The binder covered a surface of a Bacillaceae DUF1694 domain-containing protein made up of an exposed strand edge, a neighbouring helix and the loops around them. All structures and outcomes described here were computed, and none was checked by experiment.

Target sequence: MSDDKMDLYLKQGMYGPYETLPEERNFFLGTIRERVLVALTTGQVRQNSVYSIVKEKMQARKNGKLLLNGKIDYSALSKYVKLANDERIEFSIISDLDRSTKIGLVYTADYAVEEEEIYVKDDVFQRSGIIEK

Starting binder, a 94-residue minibinder: QRLKEFTFNGGGNDGDLYIIEIFMDAQDEIKNIKIKSPELQKRLDDLMSELVKLISQFFRNGKDSKKRKKLKKEIQKTFEKIEELIEEIRRLNQ

Here is the predicted structure of the unmutated complex.
């Protein structure tokens, strides 16, 4: 285990017609809904402070991965990068210049967790226009 | 286009986080400019590829403080070249 090391991995891939659930994966920054522990909108990520539920989910499940929307400026992402780093949680910056999503951050497992509630439904969330069915 | 994913394992020190900040600042600047010239686009792509290569080498040399210090200086120099090229592109877009 390399707890005292930080590594950079660059992955380039296609998730459209060559991967299952491509629209869902685009929306959730590469993961699928059933694996999501918590998700924040881009607007929520841009708030001045960290949404504490993200830290809570990391502490409850250390084997997850934080996915960050690379279209968001680092000034807004930095607090979540620091959080994941301090919690020793793997994190990825997702850069996709031709695709957009309202999701700014996802903490995901690598297996189905089937969380009933994955959003923080505050005023910022409501302004995003995300509709749950 | 291609999905690009830059993955970090966590648990880095403040110096490691500084290197991530450089990478992210470079990405922020590039996504905010319009590049019409294929030649300028290639120059920027080459510098970004160099930056990524140096950053990968920095993290692979986690126990060699002399190599990490040298690589940090090279990363900073490459970032400066990227900033200079971006400024040149902005002036040409006027």
């Amino acid at each position: 285990m390399s707890d005292d090391k930080m590594d950079l991995y660059l992955k380039q891939g296609m998730y459209g017609p060559y991967e299952t659930l491509p629209e869902e994966r685009n929306f959730f920054l590469g993961t699928i809904r059933e694996r999501v522990l918590v998700a924040l909108t881009t607007g929520q990520v841009r708030q001045n402070s960290v949404y504490s539920i993200v830290k809570e989910k990391m502490q409850a499940r250390k084997n997850g991965k934080l996915l960050l929307n690379g279209k968001i400026d680092y000034s807004a992402l930095s607090k979540y990068v620091k959080l994941a780093n301090d919690e020793r949680i793997e994190f990825s910056i997702i850069s996709d210049l031709d695709r957009s999503t309202k999701i700014g951050l996802v903490y995901t497992a690598d297996y189905a967790v089937e969380e009933e509630e994955i959003y923080v439904k505050d005023d910022v969330f409501q302004r995003s226009g995300i509709i749950e069915k | 286009q291609r999905l690009k994913e830059f993955t970090f394992n966590g648990g880095g020190n403040d110096g490691d986080l500084y290197i991530i900040e450089i990478f992210m600042d470079a990405q922020d600047e590039i996504k905010n400019i319009k590049i019409k010239s294929p030649e300028l686009q290639k120059r920027l792509d080459d510098l970004m590829s160099e930056l990524v290569k140096l950053i990968s080498q920095f993290f692979r040399n986690g126990k060699d403080s002399k190599k990490r210090k040298k690589l940090k200086k090279e990363i900073q120099k490459t970032f400066e070249k990227i900033e200079e090229l971006i400024e040149e592109i902005r002036r040409l877009n006027q």

The binder's strand paired with the target's F91 to S95, a glycine-rich binder loop passed the target's N85, and the binder's first helix lay against the target's Y74. Every swap below was made in the binder, and each design was compared with the reference, the best design up to that point.

## Design 1: I20L/M24V

In the binder's first helix, I20 rested on the target's F91, and M24 on the target's Y74 and I93. The binder with I20L/M24V was predicted to underperform the reference by a wide margin. No reliable complex emerged. Valine's shorter reach or leucine's different branching may have spoiled the hydrophobic fit.

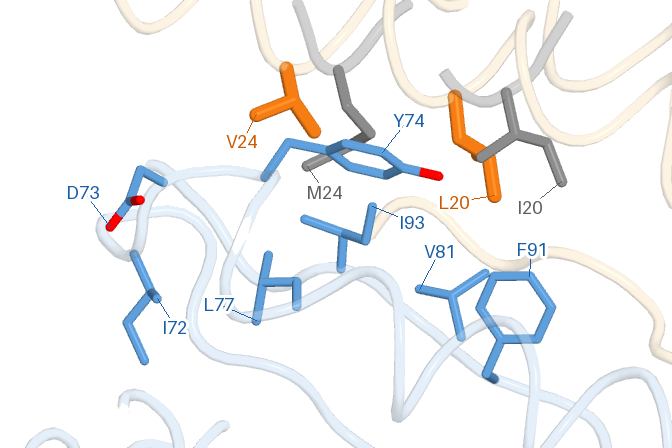
I20L/M24V, with old side chains gray, new ones orange and target residues, including Y74, F91 and I93, blue. Here and below, any dashes link polar atoms that lie close in one sampled model; the discussion ignores those that don't recur across predictions.

## Design 2: E5I/G12Q

The binder's strand residue E5 formed a salt bridge with the target's K65, hydrogen-bonded to its S92 and lay against its I94, while G12's backbone bonded to the target's N85. The prediction suggested little effect on affinity, and the reference stayed. I5 traded the polar contacts for packing on the target's M14 and I94, which perhaps compensated. Q12 kept the backbone bond.

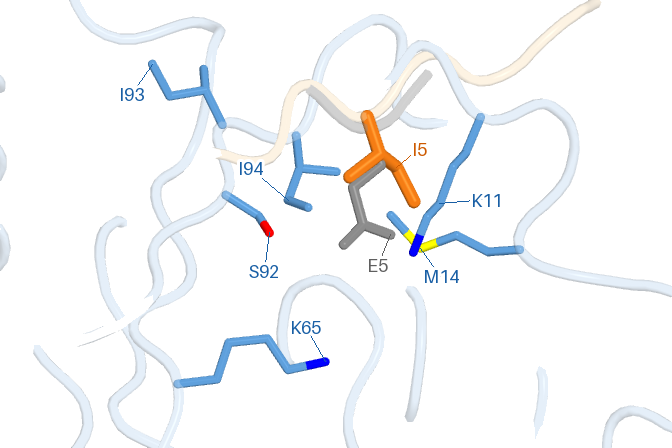
E5I with target M14, K65, S92 and I94.

## Design 3: R2I/F8D

The binder's R2 only brushed the target's S95 and D96, whereas F8 paired backbones with the target's F91 and nestled against that residue and the target's M6. Next to the reference, this variant was predicted to bind far worse. Its placement was uncertain. A charged aspartate in a greasy site seemed the likelier cause.

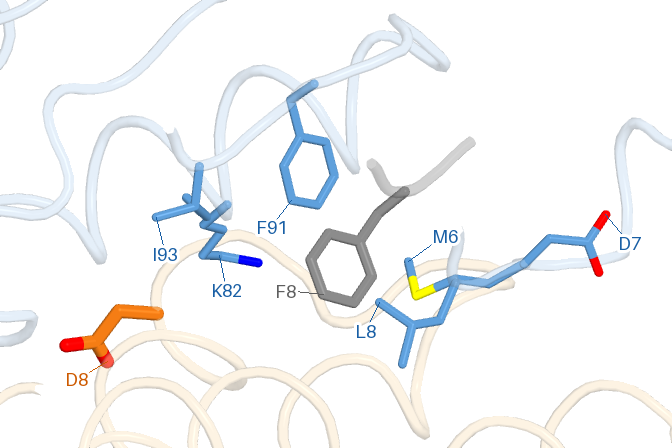
F8D, laid onto the earlier design's pose, with target M6, L8 and F91.

## Design 4: F8I/Q27G

This design changed F8 again, along with the first helix's Q27, which grazed the target's S95. Once the swaps were introduced, the modelled interaction weakened sharply. No dependable pose was found. Isoleucine is hydrophobic but lacks a broad, flat ring, and glycine may also have destabilized the helix.

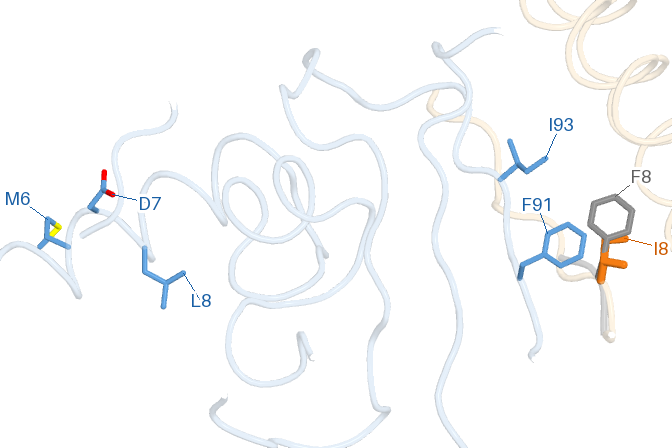
F8I with target M6, L8 and F91.

## Design 5: N9S/L17V

The binder's loop residue N9 lay loosely near the target's K5, D7, I89 and E90, and L17, in the first helix, leaned on the target's N85. The predicted change in binding was a decrease. S9 gained hydrogen bonds to the target's D7, but V17 hardly reached N85. The lost packing may have outweighed the new bonds.

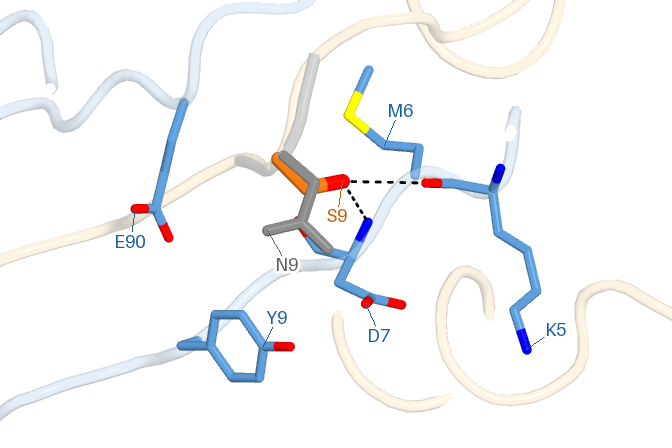
N9S with target K5, D7 and E90.

## Design 6: G10N/I55V

The binder's G10 skimmed the target's N85, I89 and F91; I55, in the second helix, made no lasting target contact. This binder was expected to fall far short of the reference. It had no trustworthy pose. The loop may have needed glycine's small size or backbone freedom, though I55V could have disturbed the binder's own packing.

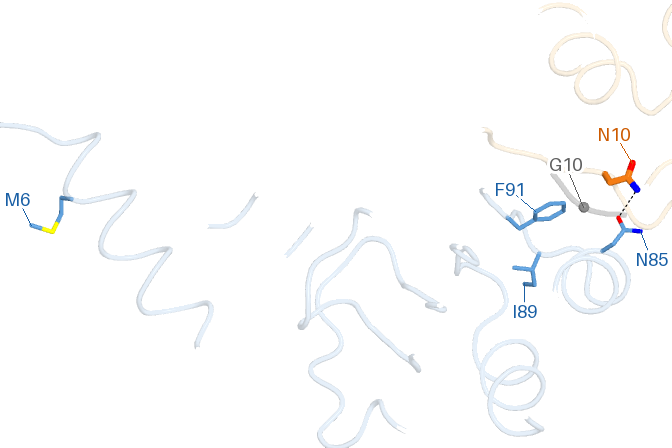
G10N with target N85, I89 and F91.

## Design 7: Q1H/G10Y

The same loop glycine was swapped together with the binder's terminal Q1, which lightly met the target's D98. The prediction flagged a large affinity loss. Again the complex was uncertain. Two different partner swaps had now accompanied a larger residue at position 10, suggesting that the loop had little room there.

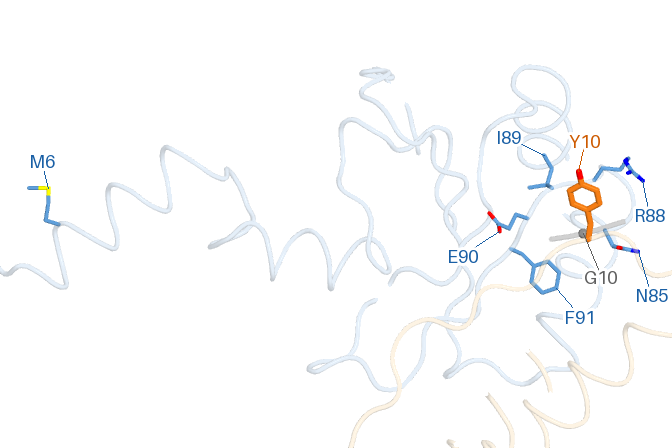
G10Y with target N85, I89 and F91.

## Design 8: F6A/Q27H

The binder's F6 paired backbones with the target's I93 and set its ring against the target's L8, while Q27 sat near the target's S95. Beside the reference, the variant's computed binding was much poorer. No convincing arrangement appeared. Removing the ring probably left a hydrophobic gap, although Q27H may have contributed.

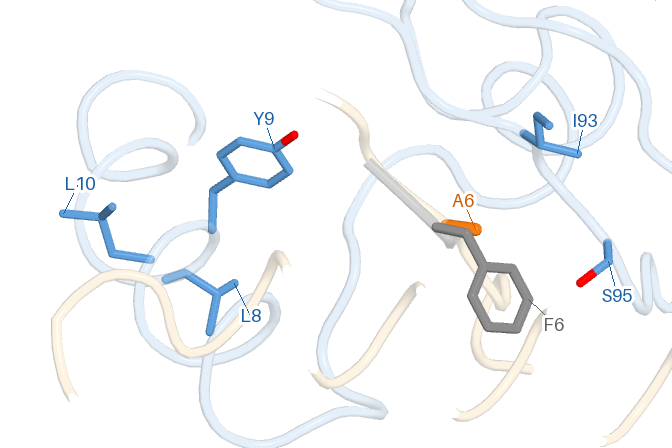
F6A with target L8, L10 and I93.

## Design 9: F6L/D28E

Here F6 changed alongside the first helix's D28, which bonded to the backbone of the target's Y74 and pressed against the target's D73 despite their like charges. With these swaps, the predicted interaction weakened. The binder shifted: L6 kept the strand pairing but lost the target's L8, and E28 lost its hydrogen bond. Leucine may have been too small and glutamate too long.

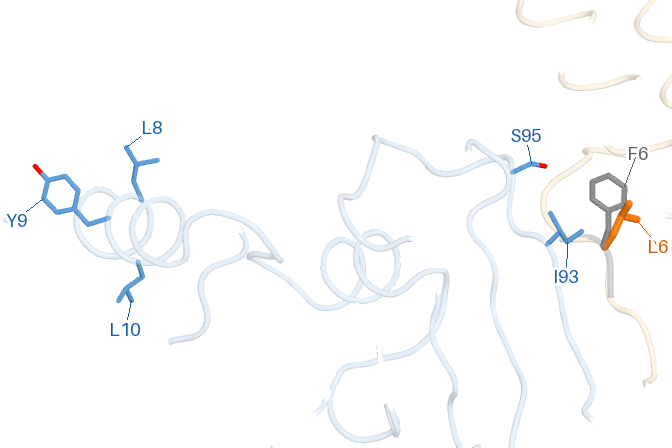
F6L with target L8, L10 and I93.

## Design 10: L3M/N9K

Just before the binder's strand, L3 lay on the target's Y15 and I94; just after it, N9 made only glancing contacts. The computed change in binding was a large increase, and this design became the reference. M3 settled against the target's G30, I94 and L97, while K9 touched the target only lightly. Flexible methionine plausibly fitted this patch better, but neither swap was tested alone.

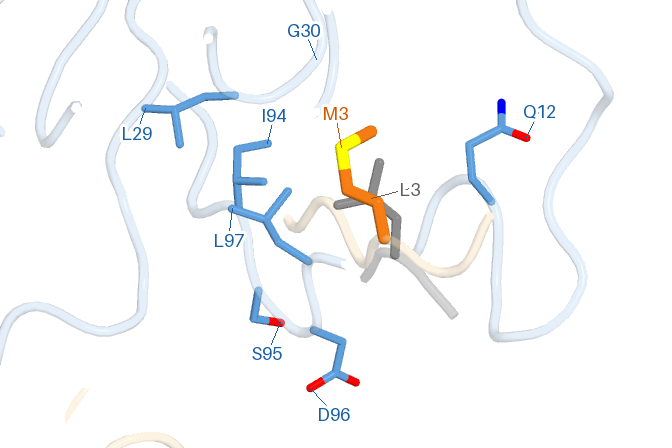
L3M with target G30, I94 and L97.

## Design 11: G10S/D25M

The binder's G10 hovered near the target's N85 and the loop beyond, and D25, in the first helix, grazed the target's Y74. The binder with G10S/D25M was predicted to trail the reference by far. M25 lay against Y74 and S10 hydrogen-bonded to N85, but the binder's G11 lost its backbone bonds to N85. Serine had apparently rearranged the loop.

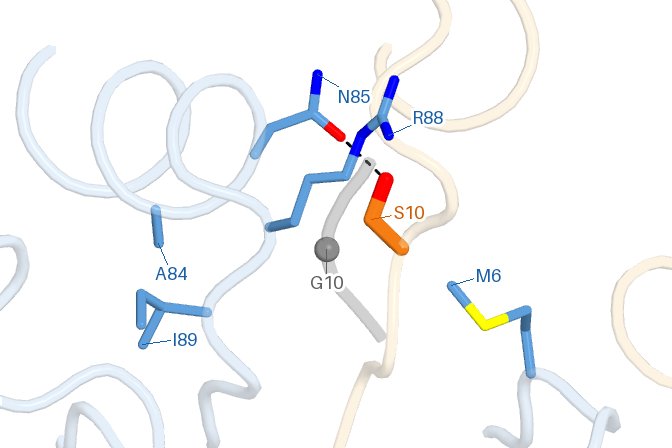
G10S with target N85, R88 and I89.

## Design 12: D25M/I30K

D25, at the edge of the target's Y74, was swapped this time with the first helix's I30, which had no steady contact with the target. The prediction pointed to an affinity gain, making this the new reference, with L3M/N9K retained. M25 only brushed Y74 and K30 stayed clear, but the binder's M24 gained packing on the target's L77 and V81. The benefit may therefore have been indirect, through better seating of the helix.

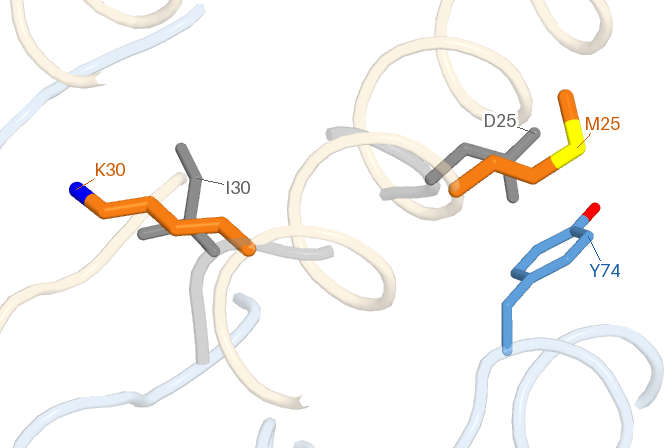
D25M/I30K with target Y74.

## Design 13: G11L/D28E

The binder's G11 held the target's N85 through backbone hydrogen bonds, and D28 sat against the target's D73 and Y74. Relative to the reference, the variant was expected to bind much less well. L11 leaned on N85 without those bonds, E28 disengaged, and the binder's M24 lost the target's L77 and V81. A new salt bridge from the binder's D14 to the target's K82 apparently could not offset disruption of both loop and helix.

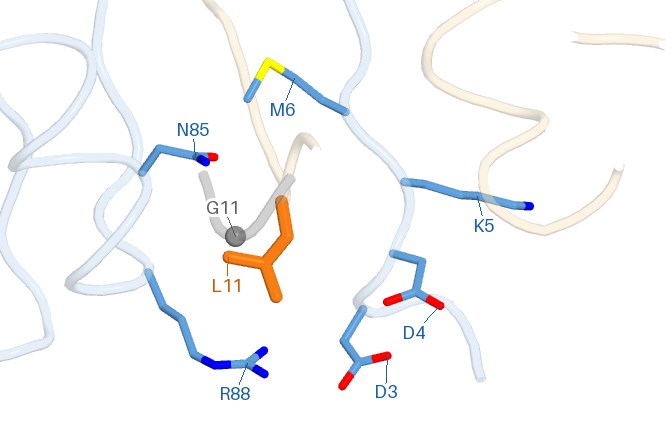
G11L with target M6, N85 and R88.

## Design 14: G10S/K70E

G10, beside the target's N85, was changed with the binder's K70, a third-helix residue lacking any stable target contact. After these swaps, the modelled interaction weakened greatly. E70 remained out of contact, while S10 again bonded to N85 and the binder's G11 again lost its hold there. The repeat implicated serine, and showed how a new hydrogen bond can come at the expense of existing ones.

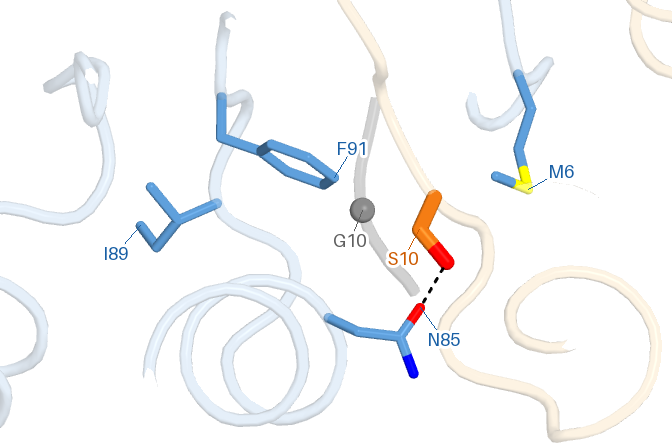
G10S with target N85, I89 and F91.

## Design 15: F8M/N32A

In the reference, the binder's F8 sat among the target's M6, L8 and F91, while N32 made no consistent contact. The predicted change in binding was a steep decrease. The binder could not be placed with confidence. Together with the aspartate and isoleucine designs, this suggested that the site needed an aromatic ring's shape as well as hydrophobicity.

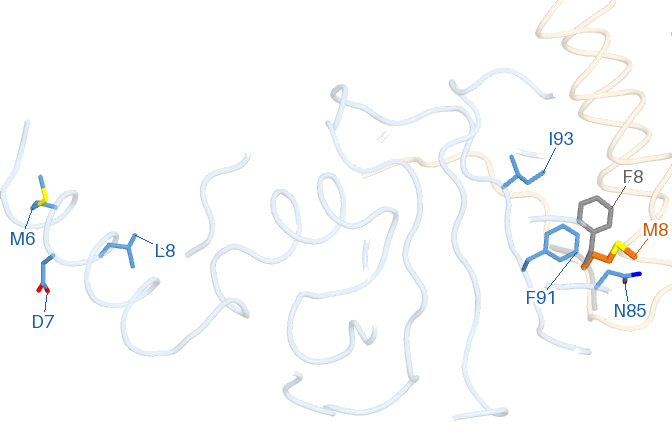
F8M with target M6, L8 and F91.

## Design 16: F6I/T7I

The binder's F6 covered the target's L8 and L10, and T7 lay on the target's Y9 and E90 and hydrogen-bonded to its S92. This binder was computed to underperform the reference severely. I6 lost its packing and its backbone bond to the target's I93, I7 kept only E90, and the binder's M3 let go of the target's I94 and L97. Losing both ring and hydroxyl probably loosened the strand.

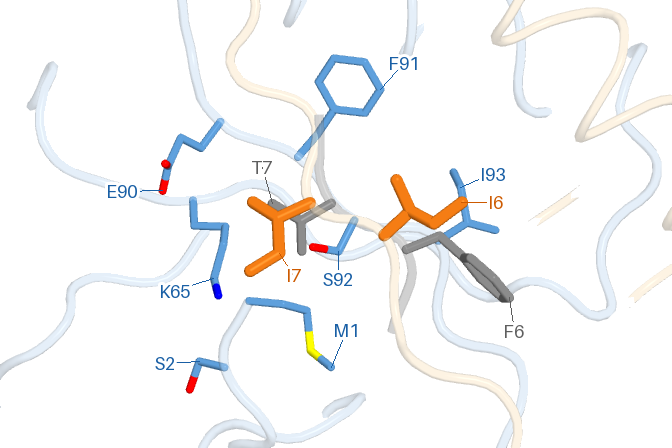
F6I/T7I with target E90, F91, S92 and I93.

## Design 17: K4R/D28T

The binder's K4 paired backbones with the target's S95, lay on its L10 and formed a salt bridge with its D96; D28 bonded to the backbone of the target's Y74. The prediction indicated essentially unchanged affinity, so the reference stayed. R4 preserved lysine's contacts, and T28 kept the hydrogen bond, probably because threonine, like aspartate, is short and polar. The binder's N32 gained a bond to the target's D73, while its K31 lost bonds to the target's G70 and I72.

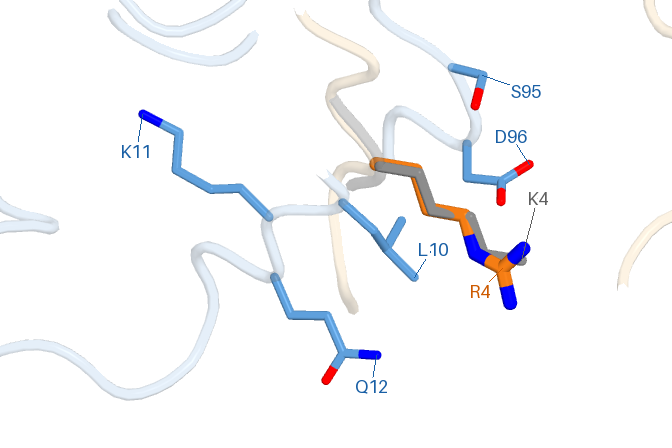
K4R with target L10, S95 and D96.

## What the target wants from a binder

The best design overall was design 12, carrying L3M/N9K/D25M/I30K, and it was predicted to bind far better than the starting binder.

Final sequence: QRMKEFTFKGGGNDGDLYIIEIFMMAQDEKKNIKIKSPELQKRLDDLMSELVKLISQFFRNGKDSKKRKKLKKEIQKTFEKIEELIEEIRRLNQ

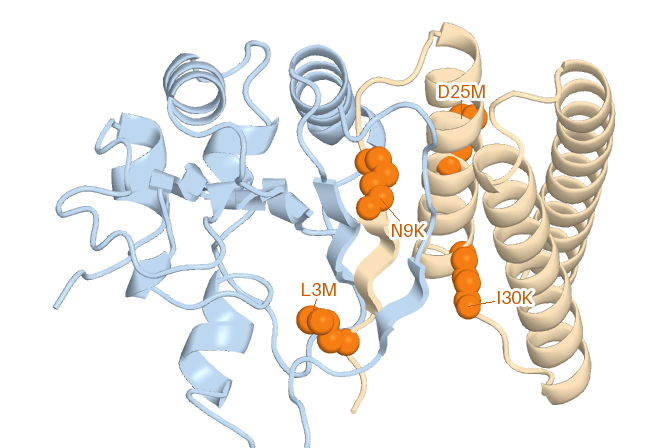
The final complex, with the target pale blue, the binder pale orange and side chains that differ from the start as orange spheres.

The predictions favored a binder strand paired along the target's F91 to S95, with phenylalanine at binder positions 6 and 8 covering the target's M6, L8, L10 and F91. They also favored methionine at 3, against the target's I94 and L97. Lysine or arginine at 4 suited the target's D96, and the best design kept threonine at 7 for the target's S92. Positions 5 and 12 appeared more forgiving.

In the binder's loop, the predictions favored glycine at 10 and 11, preserving backbone bonds to the target's N85. In its first helix, they favored keeping L17, I20 and M24 against the target's N85, F91 and Y74, with a short polar residue at 28. K9, M25 and K30 accompanied the predicted gains without clear roles of their own.

Because swaps came in pairs, these assignments remained inferences. The patterns to avoid, according to the predictions, were non-aromatic residues at binder positions 6 and 8, side chains at 10 and 11, valine at 17 or 24, and glutamate at 28.